# Side-chain changes in a minibinder against a MarR family regulator

The target is a MarR family transcriptional regulator from Bacillota, possibly just one domain of it.

Target sequence: MATYTHCINFVLTIAQHEVFLTFSETLSKFGITPGQYGVLACLWESQGGITPKEIASALHVENSTISGVLDRMQKQGLVTRILNPENRRSIHVKATAKGMALKEPLLQEVEQLNQQVLQDLTAQEQVQLFNLLRRIKGVSIDTM

Starting 64-residue minibinder: PTREELKEGLKALREAERQGLLSDPAKLQAFVDASPLEDELETVIEDISFMGWSPDDYEAVLNR

Modelled complex:
Amino acid sequence: MATYTHCINFVLTIAQHEVFLTFSETLSKFGITPGQYGVLACLWESQGGITPKEIASALHVENSTISGVLDRMQKQGLVTRILNPENRRSIHVKATAKGMALKEPLLQEVEQLNQQVLQDLTAQEQVQLFNLLRRIKGVSIDTM
Amino acid sequence: PTREELKEGLKALREAERQGLLSDPAKLQAFVDASPLEDELETVIEDISFMGWSPDDYEAVLNR
């Protein structure tokens, strides 16, 4: 057995590359990218919208990255920015009717994609996999 | 975009890189807006930014 297959960095890199390609190709049929799916997922779970900074924090990406993703999604009609005058006067992001309409089909598709990529794992192993990944040092994933 | 279309988008991004445009957001956006591969190029740029990859990292992924 080659020694590089015992390195967690290389194992995670290989897994991430395969999963990314599978998700990217499937999500493109809905006109979105994996990053845009992540943004939508944050918005579907929010009540009344959330700030770009909160989205960036939840997805562990730079604020400038989220700004660019949101600009593109707004041009596509998937999200809108609103001013919330009642609290902190911050800009909030909400899914549009078009972005909300994608929720049910995308959640169903992502569930099928998860089953496809994890099909050799039992249901218990799948739950354990997600829990174990959260235990890697420095990983912080909101479970809302 | 398909995997092959994204490879073409990456080639376009490398052309923008050769022109020195990646450090100037306005010039990069103008290049993207004028490109016949606008959607592919925007997707590549977005994926690279979101994943924290380099163009070389993205190329390696596309060749899997």

The site is mostly helical. It includes the target's T13 to S28 stretch, a patch from T33 to Q36, and residues between V61 and K75.

Initially, binder helix 3 supplies most contacts: D47 and M51 rest on target F20, E46 hydrogen-bonds to target T33 and Q36, and several acidic side chains pair with target R72. Each candidate modifies the incumbent, the best design so far. All structures and binding effects here are computed, not measured, and may be mistaken.

## D47M

With D47M, the candidate ranks far lower than the start. The aspartate in helix 3 lies against target F20, but the methionine version cannot be placed reliably, so contacts cannot explain the drop.

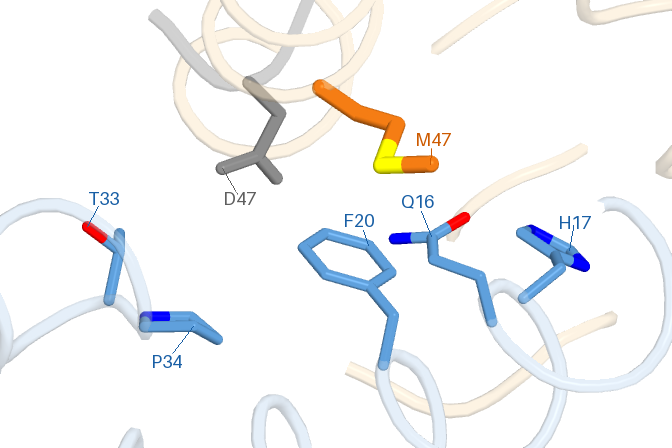
D47M near target Q16, H17 and F20, with the old side chain gray, the new one orange and target residues blue. Each close-up shows one of several predicted models, with close polar atoms joined by dashes; the text follows the consensus of the predictions, so the two can differ.

## V61F

Changing binder V61 to phenylalanine is predicted to weaken binding greatly. This helix 4 valine touches target H17 and L21, whereas the ring reaches F20 and L21. Binder Y58 loses its own contact with F20, suggesting that the bulkier residue crowds it out.

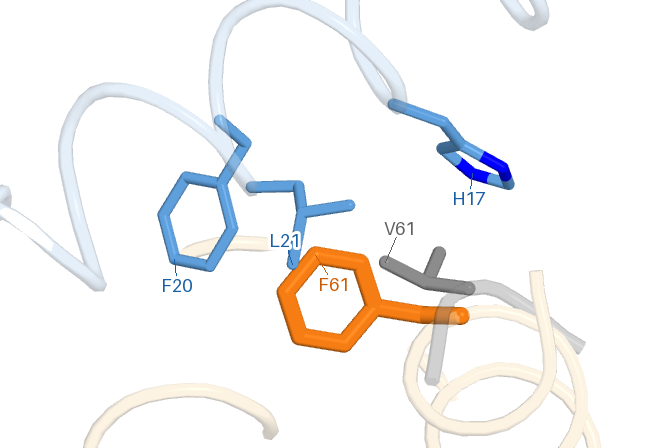
Binder V61F beside target H17, F20 and L21.

## E42Y, D47Y and R64H

Together, E42Y, D47Y and R64H rank higher, and this candidate becomes the incumbent. In helix 3, Y42 trades a salt bridge and backbone hydrogen bond with target R72 for packing against T33 and R72. Binder Y47 keeps the contact with target F20, extends over Q16 and H17, and hydrogen-bonds to Q16. At the binder's tail, H64 touches target I14, where arginine reached E18 and L21.

The binder also shifts, pairing its R3 with target E18 and its D33 with target K75, while E46 loses its bond to target Q36. With so much moving, this comparison cannot credit any one change.

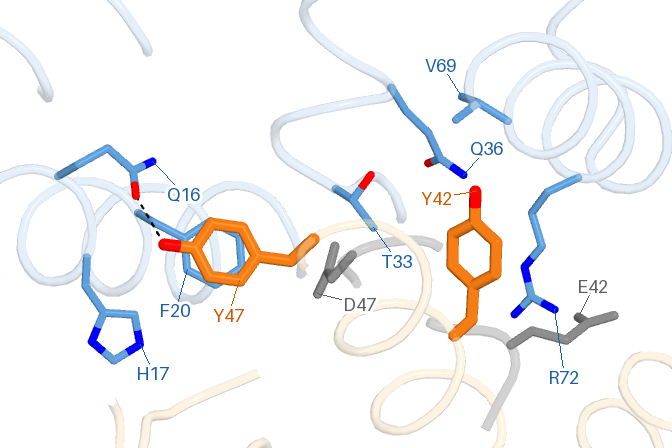
D47Y and E42Y with target Q16, H17, F20, T33 and R72.

## Y47F

Predicted affinity decreases with Y47F. The ring still covers target Q16, H17 and F20, but without the hydroxyl there is no hydrogen bond to Q16. That bond probably adds something beyond packing.

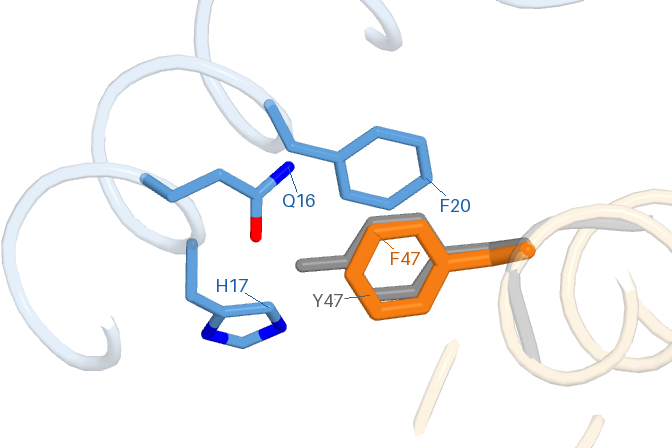
Y47F against target Q16, H17 and F20.

## Y47D

The reversion Y47D ranks far lower. Aspartate reaches only target F20, and the binder shifts, losing its salt bridges to target E18 and K75. Because Y42 and H64 remain, this isolates Y47 as an important part of the incumbent.

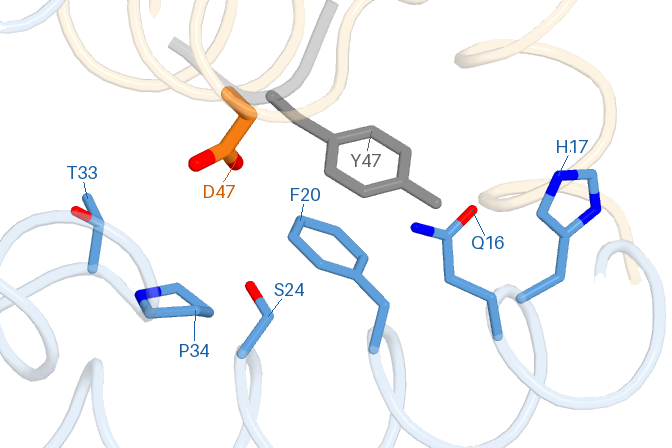
Y47D with target Q16, H17, F20 and S24.

## E46L

E46L is predicted to weaken binding sharply. In the incumbent, this helix 3 glutamate hydrogen-bonds to target T33 and the backbone of G35. Leucine preserves packing against target T33 and V69 but can form neither bond, so filling the space is apparently not enough.

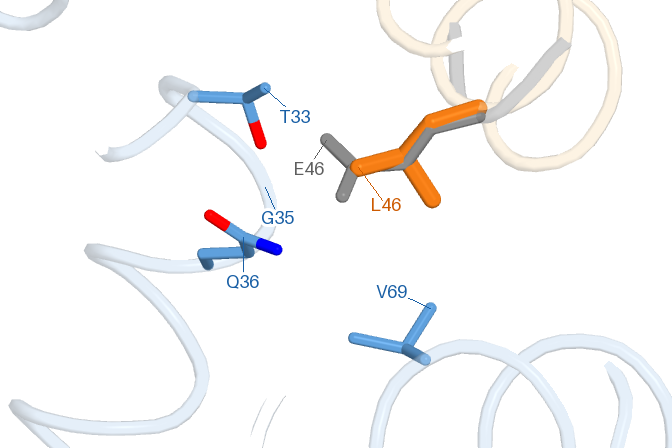
E46L among target T33, G35, Q36 and V69.

## Y42S, Y47H and H64W

Combining Y42S, Y47H and H64W brings a large decrease in predicted affinity. Serine hydrogen-bonds to target R72 but leaves T33, histidine retains only target F20, and tryptophan spreads across target F10, T13 and I14. Binder E46 also loses its bond to target G35. Extra packing at the tail seems unable to offset the losses along helix 3, though the effects cannot be separated.

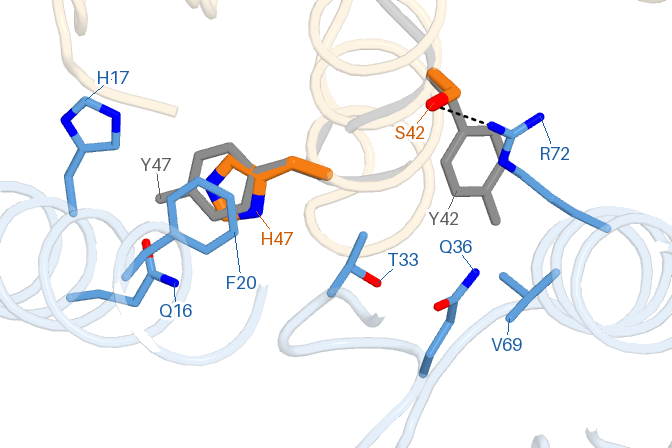
Y47H and Y42S near target Q16, H17, F20, T33 and R72.

## Y47Q

The Y47Q candidate ranks lower. Glutamine keeps the hydrogen bond to target Q16 and the contact with F20, but gives up packing against Q16 and H17. Read alongside Y47F, this suggests that tyrosine's ring and polar tip both contribute.

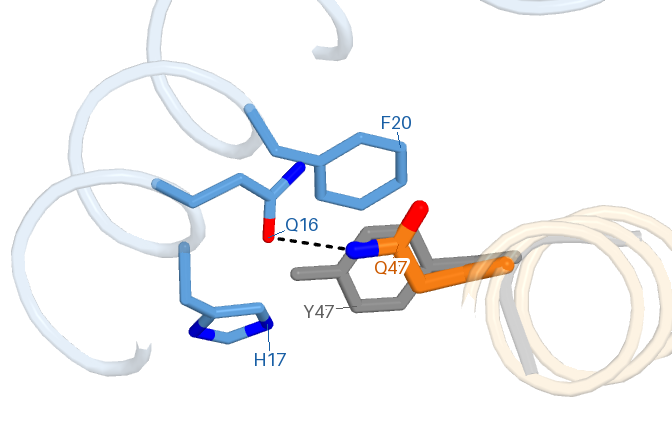
Y47Q beside target Q16, H17 and F20.

## L62F

L62F leaves predicted affinity essentially unchanged, and the incumbent keeps its leucine. Either side chain at this helix 4 position leans on target H17, and the larger ring finds no new partner.

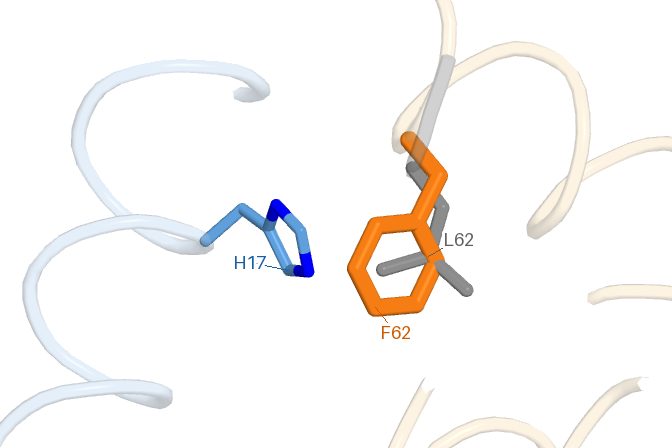
L62F next to target H17.

## E46P

E46P ranks far below the incumbent. No dependable model of the complex emerges. Proline lacks the carboxylate that bonds to target T33 and G35 and tends to disrupt helices, and either could be responsible.

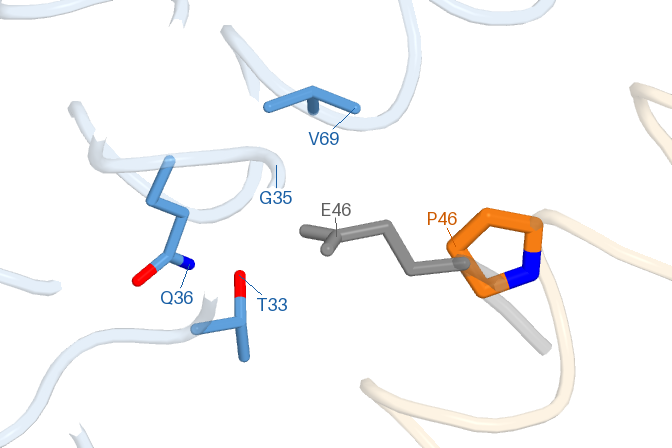
E46P laid onto the incumbent's pose, with target T33, G35, Q36 and V69.

## R3E

R3E is predicted to strengthen binding and is carried forward. This helix 1 position still touches target L21 but loses its salt bridge to E18. Elsewhere, binder E46 gains packing against target G35, and binder V61 parts from target T13. These contacts do not readily explain the gain, but they show that a modelled salt bridge can be dispensable.

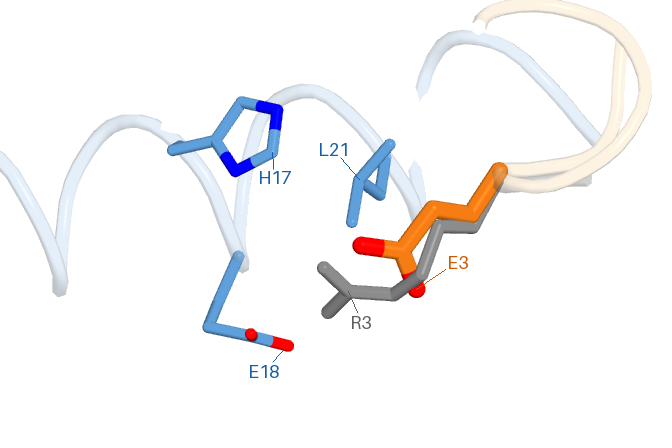
R3E near target H17, E18 and L21.

## Y42I

Against the new incumbent, Y42I ranks lower. Isoleucine touches target R72 but no longer T33. Nearby, binder E46 gains a hydrogen bond to target Q36 while losing its packing against T33 and its contacts with G35. The tyrosine may therefore help seat the glutamate one helical turn away.

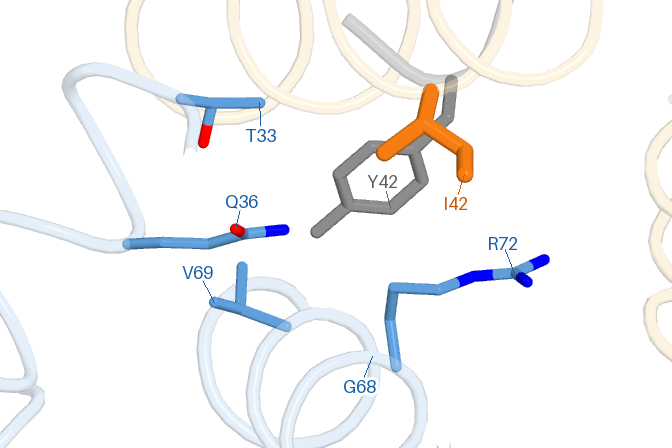
Y42I with target T33, Q36, V69 and R72.

## Y47M

Predicted affinity decreases steeply with Y47M. Methionine keeps only the contact with target F20, dropping Q16 and H17. A flexible hydrophobic chain appears to be a poor substitute for a ring bearing a hydroxyl.

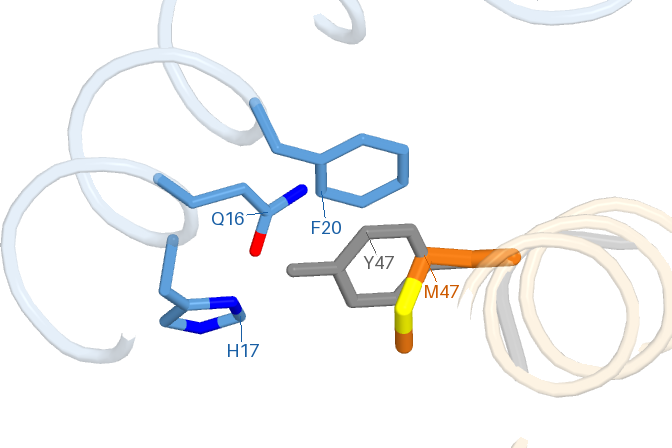
Y47M against target Q16, H17 and F20.

## S49L

S49L is expected to weaken binding. The helix 3 serine both touches and hydrogen-bonds to target T65, whereas leucine only touches it. Target V69 also exchanges binder E46 for F50 as a neighbor. The missing bond is a plausible cause, although added bulk may matter too.

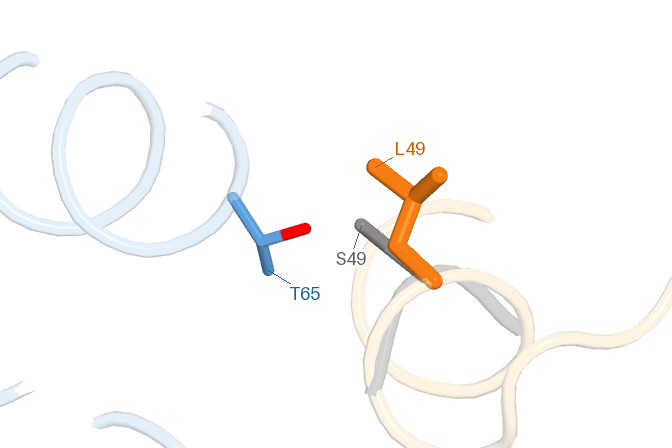
S49L beside target T65.

## E46S, Y58F and H64M

The candidate carrying E46S, Y58F and H64M ranks far lower. Its placement is too uncertain to read new contacts. The changes shorten the side chain that bonds to target T33 and G35, remove the helix 4 hydroxyl available to target H17, and replace the tail residue on target I14. Earlier results make E46S a suspect, but it is not isolated here.

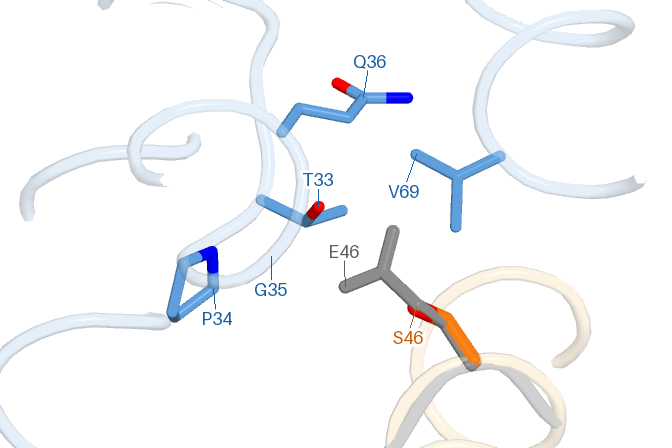
E46S laid onto the incumbent's pose, near target T33, G35 and V69.

## Y42E, Y47D and V61F

Making Y42E, Y47D and V61F together is predicted to weaken binding substantially. E42 restores the salt bridge to target R72 but leaves T33, D47 holds only target F20, and F61 moves from target H17 to F20 and L21. The binder shifts, bringing its E3 close to the like-charged target E25. Both Y47D and V61F ranked far lower singly, so either may contribute.

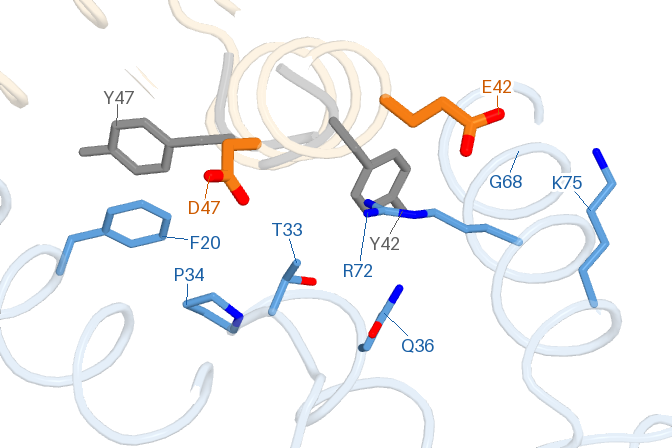
Y47D and Y42E with target F20, T33, R72 and K75.

## The resulting design

The best design carries R3E, E42Y, D47Y and R64H. It ranks far higher than the start, and its interface is modelled with confidence.

Final sequence: PTEEELKEGLKALREAERQGLLSDPAKLQAFVDASPLEDELYTVIEYISFMGWSPDDYEAVLNH

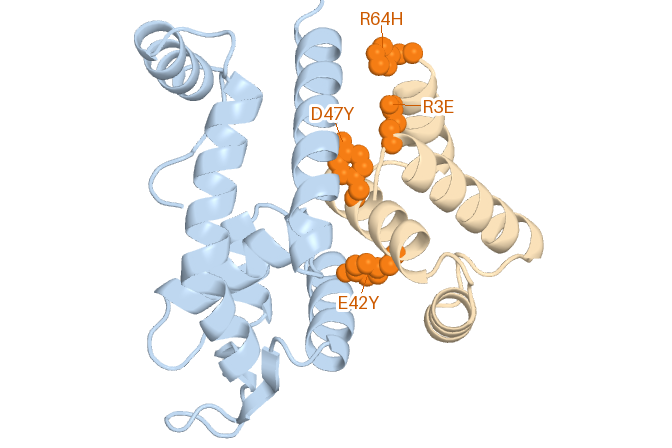
The whole complex, with the target pale blue, the binder pale orange and the changed side chains as orange spheres.

## What this target wants from a binder

The predictions favor an interface carried by binder helix 3, combining packing with specific hydrogen bonds. Position 47 does best as tyrosine, covering target Q16, H17 and F20 while bonding to Q16. Position 46 favors glutamate, which bonds to target T33 and the G35 backbone. In support, tyrosine at 42 spans target T33 and R72, and a small, polar serine at 49 suits target T65.

Around that core, binder D33, E38 and D39 form salt bridges at the basic patch of target R72 and K75, and binder F50 rests on target G35, V61 and T65, though none of these binder positions was varied. Glutamate is preferred to arginine at binder position 3, and position 62 accepts leucine or phenylalanine.

The predictions argue against leucine at binder positions 46 or 49, proline at 46, phenylalanine at 61, and any side chain at 47 that reaches only target F20. Above all, they favor keeping the hydrogen-bonding groups at 46, 47 and 49 over swapping them for purely hydrophobic ones.